User: The target is a bacterial pyridoxamine 5'-phosphate oxidase putative domain-containing protein: MSVKVDLDRLTDVLADFGFAYLISVGDDYRAHTVAVDPVLRDGRLDVGTVGRHTRENTALHGDVTIVWPPSEPGGYSLIVDGRAHQASESLSIEPSRAVLHRKATPESPSTSPDCLHDCEPLEK

The starting binder is a nanobody: QLQLVESGGGLVQAGGSMRLSCAASRNIISYTVGWHRQAPGKQRELVAKIIVDRPDYADSVKGRFTISRDNTKNTVYLQMNSLKVEDTAVYYCAASRIGGTEYYWGQGTQVTVSS

Where do they meet?

Model: The nanobody covers the target's helix around R9 to D16, strand residues V3, K4 and L100, and loops around S71 to Y76 and D114 to D118. Numbering runs sequentially along each chain, not by an antibody scheme. All structures and binding outcomes here are computed predictions, with nothing measured experimentally.

User: Binder I29 touches target D12, D56 hydrogen-bonds to target H117, and I98 rests against target F17, Y76 and L100. Does I29->D + D56->E + I98->H make binding less effective?

Model: Yes, far less effective in the prediction, with no reliable pose. An acid beside target D12 or a polar ring among hydrophobic residues could be responsible.

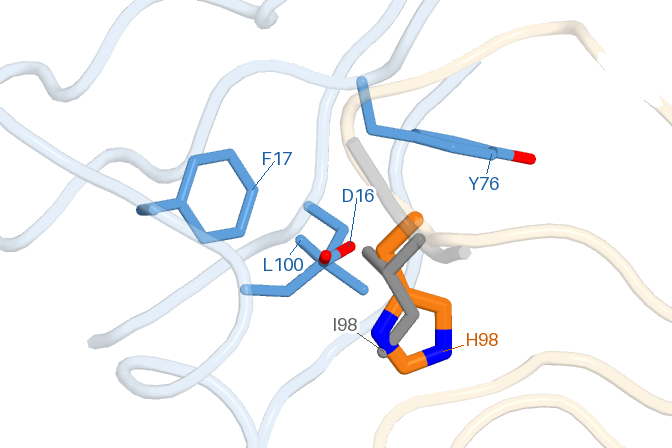
I98->H is shown with the old side chain gray, the new one orange, and target D16, F17, Y76 and L100 blue. In every panel, a dashed line is a polar contact in that particular model; the text follows the consensus of the predictions, so the two can differ.

User: Binder T101 and Y103 hydrogen-bond to target E72 and D114 respectively, while binder S96 and E102 make little contact. Should I worry that S96->P + T101->V + E102->P + Y103->D wrecks binding?

Model: Yes, binding is predicted to worsen greatly, and the mutant cannot be placed confidently. Two prolines may distort CDR3, though no replacement is isolated.

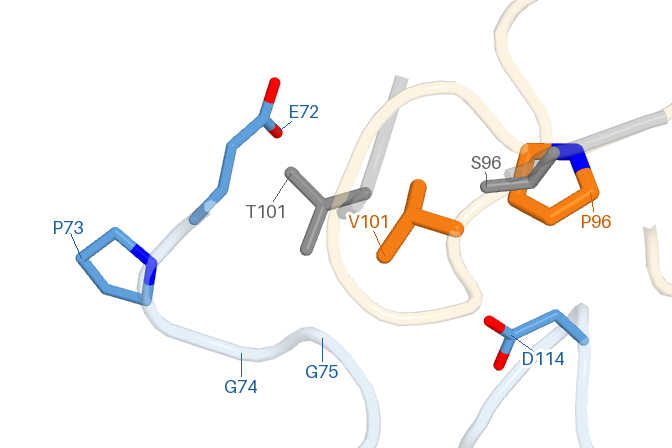
T101->V and S96->P are overlaid on the parent's pose near target E72, G74 and D114.

User: Binder G99 bonds through its backbone to target S71 and E72. Gain, loss or no change from G99->S?

Model: A predicted gain, so this becomes the parent sequence. Serine adds hydrogen bonds to target D16 and S71 and meets F17 and P70, probably tying helix and loop together.

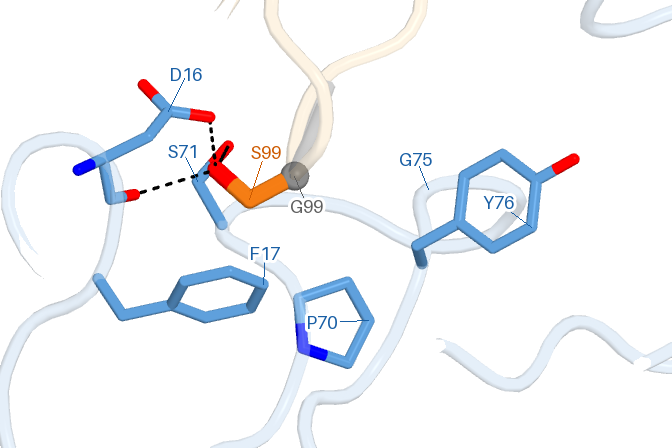
G99->S is shown among target D16, F17, P70 and S71.

User: Binder S30 lies against target D16. Does S30->T weaken binding?

Model: No, it is modelled as about equally effective, and the parent stays. Threonine also reaches target A15, apparently to little benefit.

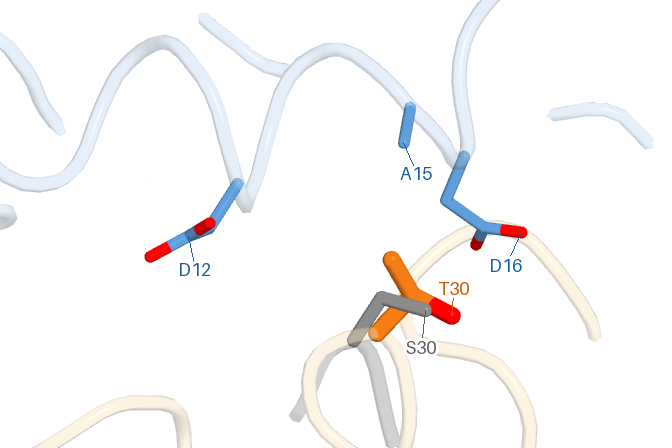
S30->T is shown beside target D12, A15 and D16.

User: Besides that S30 contact, binder E102 grazes target E72, while binder T32 and S96 lack steady partners. Is S30->T + T32->V + S96->T + E102->R cause for worry?

Model: No, it is expected to enhance binding, and all four enter the parent sequence. V32 now brushes target Y76, but the contacts change too little to explain the gain.

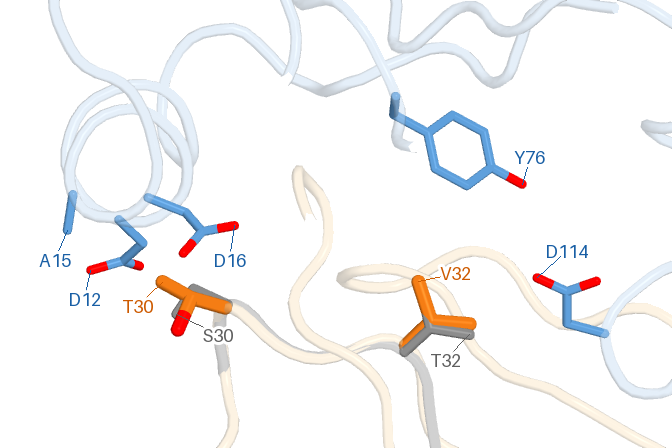
S30->T and T32->V are shown with target A15, D16 and Y76.

User: Binder R97 forms a salt bridge with target D16. Gain, loss or no change from R97->H?

Model: A predicted loss. Histidine hydrogen-bonds to that aspartate but is mostly uncharged, which suggests the positive charge matters.

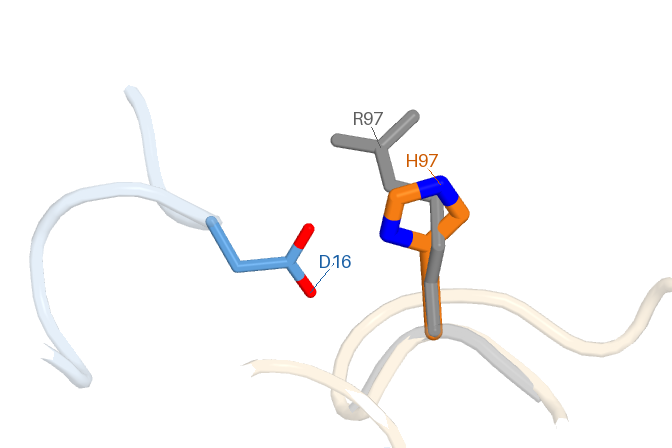
R97->H is shown beside target D16.

User: Binder I28 has no steady partner, R54 touches target V3, and Y103 hydrogen-bonds to target D114. Does I28->V + R54->N + Y103->I make the binder less effective?

Model: No, more effective by prediction, and this becomes the parent sequence. N54 bonds to the backbone of target K4, while V28 and I103 make no lasting contact. Removing a positive charge near that lysine may help, but the credit cannot be divided.

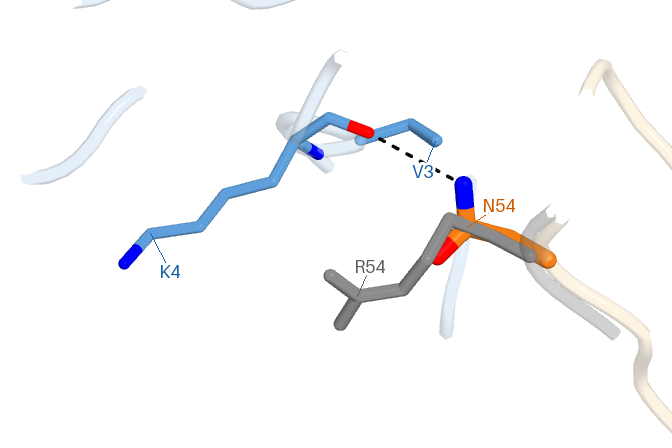
R54->N is shown with target V3 and K4.

User: Binder D53 and R97 form salt bridges with target R9 and D16, and binder G100 skims target D16, S71, E72 and G75. Should I fear D53->Y + R97->F + G100->S?

Model: Yes, predicted binding is far worse, with no dependable pose. Removing both charge pairs is a plausible cause.

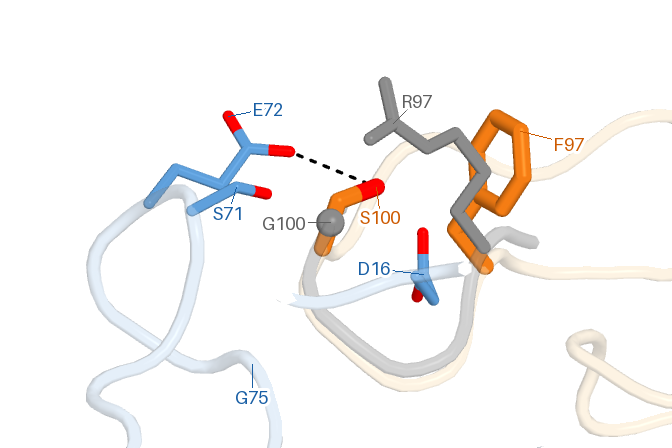
G100->S and R97->F are shown near target D16, S71, E72 and G75.

User: Binder K49 pairs with target D118 near the like-charged R102. Binder A58 has no steady contact, and S99 bonds to target D16 and S71. Gain, loss or no change from K49->V + A58->L + S99->M?

Model: Essentially no predicted change, so the parent stays. V49 meets target L116 and L58 grazes it, while M99 keeps its packing but loses serine's side-chain bonds. Gains and losses may cancel.

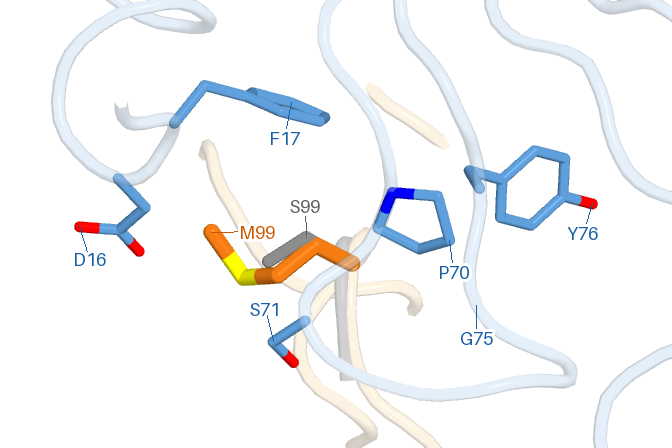
S99->M is shown among target D16, F17, P70 and S71.

User: Binder T30, I98 and S99 all contact target D16, I98 also leans on target F17, Y76 and L100, and N54 bonds to target K4. Does T30->R + N54->Q + I98->L + S99->R weaken binding?

Model: Yes, it is modelled as weaker. R30 gains a salt bridge to target D16, but Q54 loses the bond to target K4, L98 packs less widely, and R99 lacks serine's hydroxyl. The lost hydrogen bonds may outweigh the new bridge.

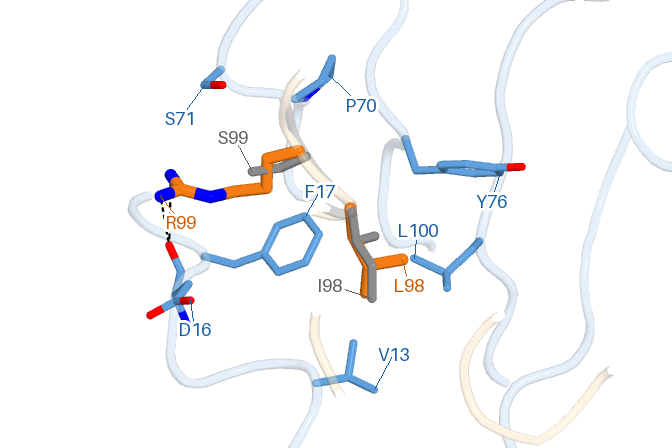
S99->R and I98->L are shown with target D16, F17, S71, Y76 and L100.

User: Binder I29 touches target D12 and D56 bonds to target H117, while binder G100 and I103 make little contact. Might I29->L + D56->N + G100->P + I103->V wreck binding?

Model: Yes, binding is predicted to worsen sharply. The nanobody shifts, N56 lands on target L122, and binder K49 loses its salt bridge. Proline may strain CDR3, though any of the four could contribute.

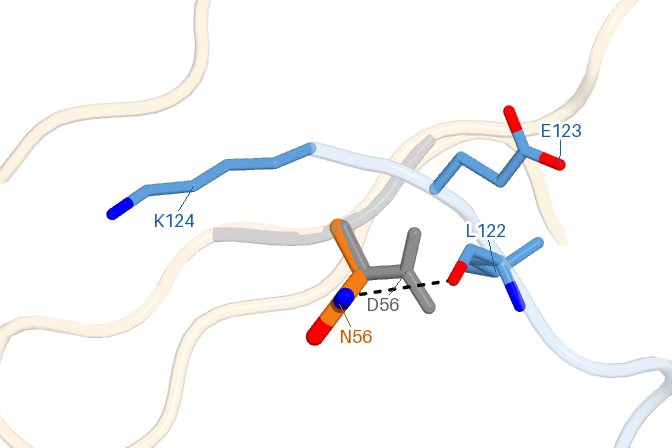
D56->N is shown near target L122, E123 and K124, with the parent overlaid on the mutant's pose.

User: Binder I103 has no steady partner. Gain, loss or no change from I103->P?

Model: No real change is predicted, and the parent stays. Proline also makes no lasting contact, which probably explains the tolerance.

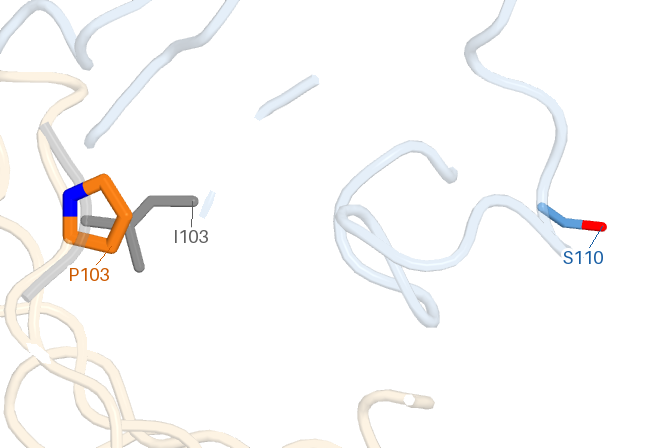
I103->P is shown with target S110.

User: Binder T96 also lacks a steady contact. Does T96->V make binding less effective?

Model: No, about equally effective as computed, so it is not kept. The pose moves, bringing V96 against target L116 and H117. That packing may offset the links lost from binder K49 and D56.

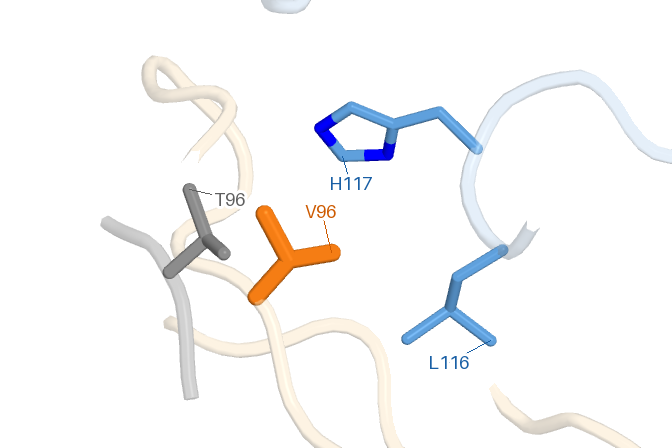
T96->V is shown beside target L116 and H117.

User: Binder V52 touches target R9 and V13, D53 pairs with that arginine, and I98 and S99 engage target D16 and F17. Should V52->I + D53->M + I98->L + S99->T worry me?

Model: Yes, binding is predicted to worsen. I52 and T99 preserve the old contacts, L98 packs less widely, and M53 hardly reaches target R9. The missing salt bridge is a likely cause, though not isolated.

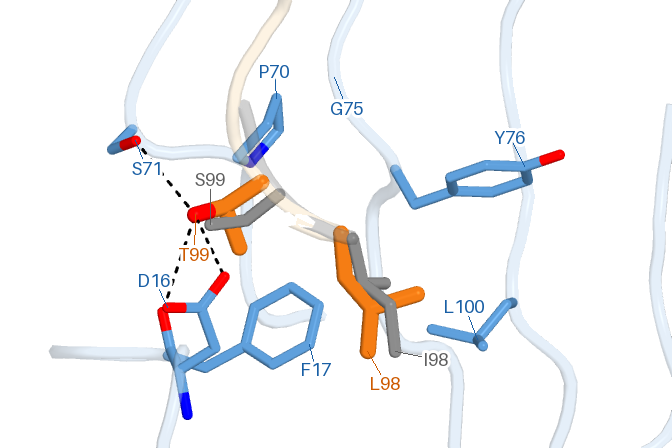
S99->T and I98->L are shown with target D16, F17, S71, Y76 and L100.

User: Binder S99 links target D16 and S71. Gain, loss or no change from S99->G?

Model: A large predicted loss. Glycine keeps backbone bonds to target S71 and E72 but gives up D16, F17 and P70, so this spot seems to need a side chain.

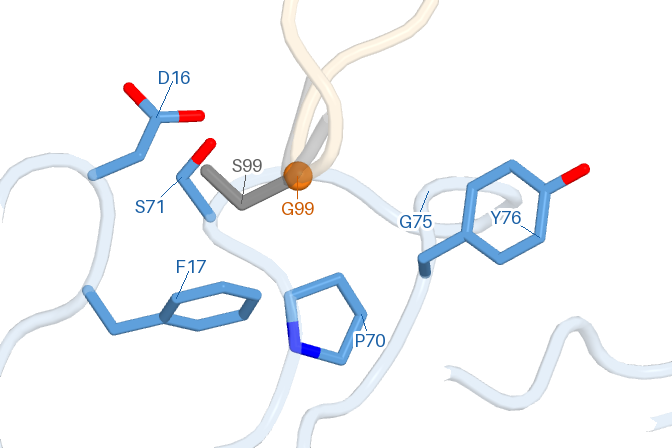
S99->G is shown among target D16, F17, P70 and S71.

User: Binder T30, R97 and S99 converge on target D16. Does T30->H + R97->H + S99->H render the binder less effective?

Model: Yes, far less by prediction, and no trustworthy pose emerges. Three rings may crowd that aspartate while removing its charged partner.

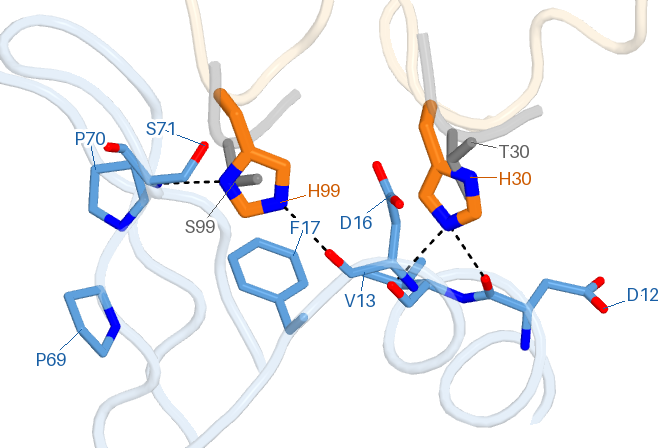
S99->H and T30->H are shown near target D12, D16, F17 and S71.

User: Binder I51 nestles against target V3, Y76 and L100. Should I worry about I51->W?

Model: Yes, binding is expected to fall steeply. The binder shifts, with tryptophan against target V13, L100 and L116. It is probably too bulky for the original fit.

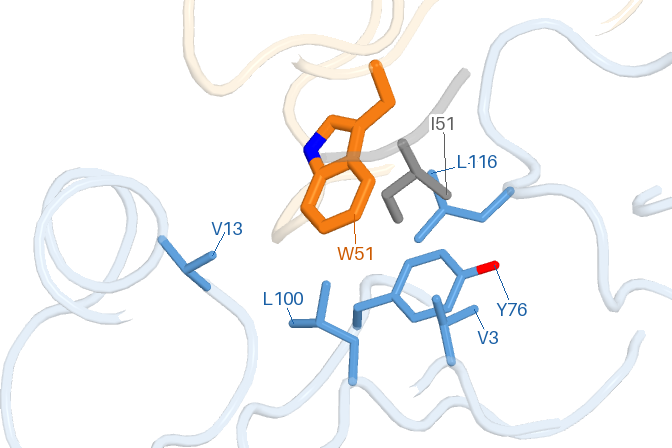
I51->W is shown with target V3, V13, Y76, L100 and L116.

User: Binder I98 rests on target F17, Y76 and L100, its backbone bonding to D16 and Y76. Gain, loss or no change from I98->L alone?

Model: A predicted gain, and it joins the parent sequence. Leucine keeps the backbone bonds and the packing with target F17 and L100. It adds no contact of its own to explain the gain, but its shape may fit better. The earlier losing mutants containing it probably suffer from their other replacements.

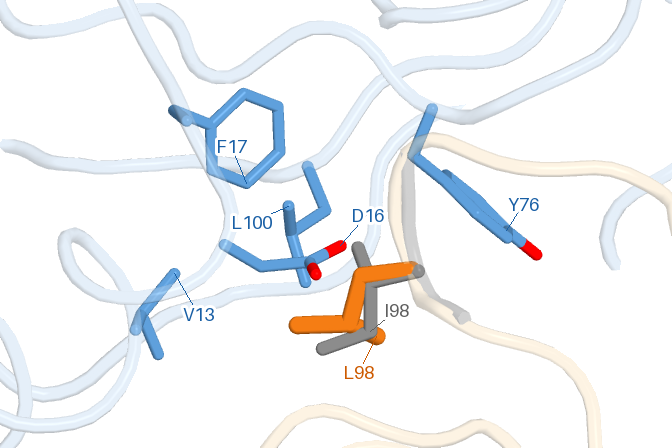
I98->L is shown among target D16, F17, Y76 and L100.

User: Which design is best overall?

Model: That mutant, predicted to bind far better than the start, with a confidently modelled interface: QLQLVESGGGLVQAGGSMRLSCAASRNVITYVVGWHRQAPGKQRELVAKIIVDNPDYADSVKGRFTISRDNTKNTVYLQMNSLKVEDTAVYYCAATRLSGTRIYWGQGTQVTVSS

It carries I28->V + S30->T + T32->V + R54->N + S96->T + I98->L + G99->S + E102->R + Y103->I.

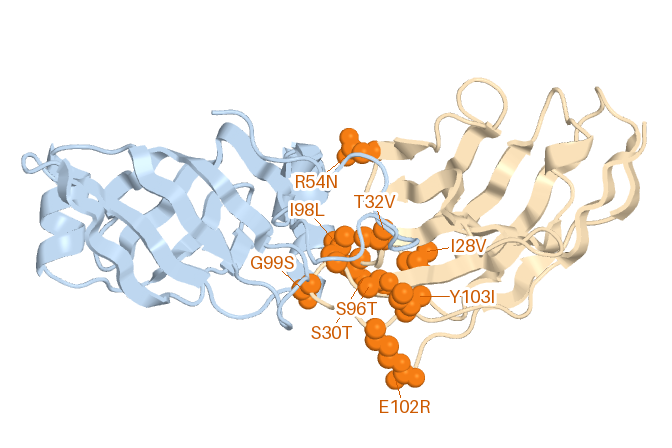
The final complex shows the target pale blue, the binder pale orange, and side chains differing from the start as orange spheres.

User: What does this target want from a binder?

Model: The predictions favor a CDR3 with positive R97 against target D16, leucine at 98 against target F17 and L100, and serine at 99 bridging target D16 and S71. Single replacements support each. In CDR2 they favor a moderately sized hydrophobic residue at 51 and, less certainly, D53 facing target R9, N54 at target K4, and D56 at target H117. Binder position 103 appears tolerant.

They disfavor glycine at binder position 99, tryptophan at 51, and removing the charges that face the target's helix. Prolines at binder positions 96, 100 and 102 are suspect too, though seen only in combined mutants.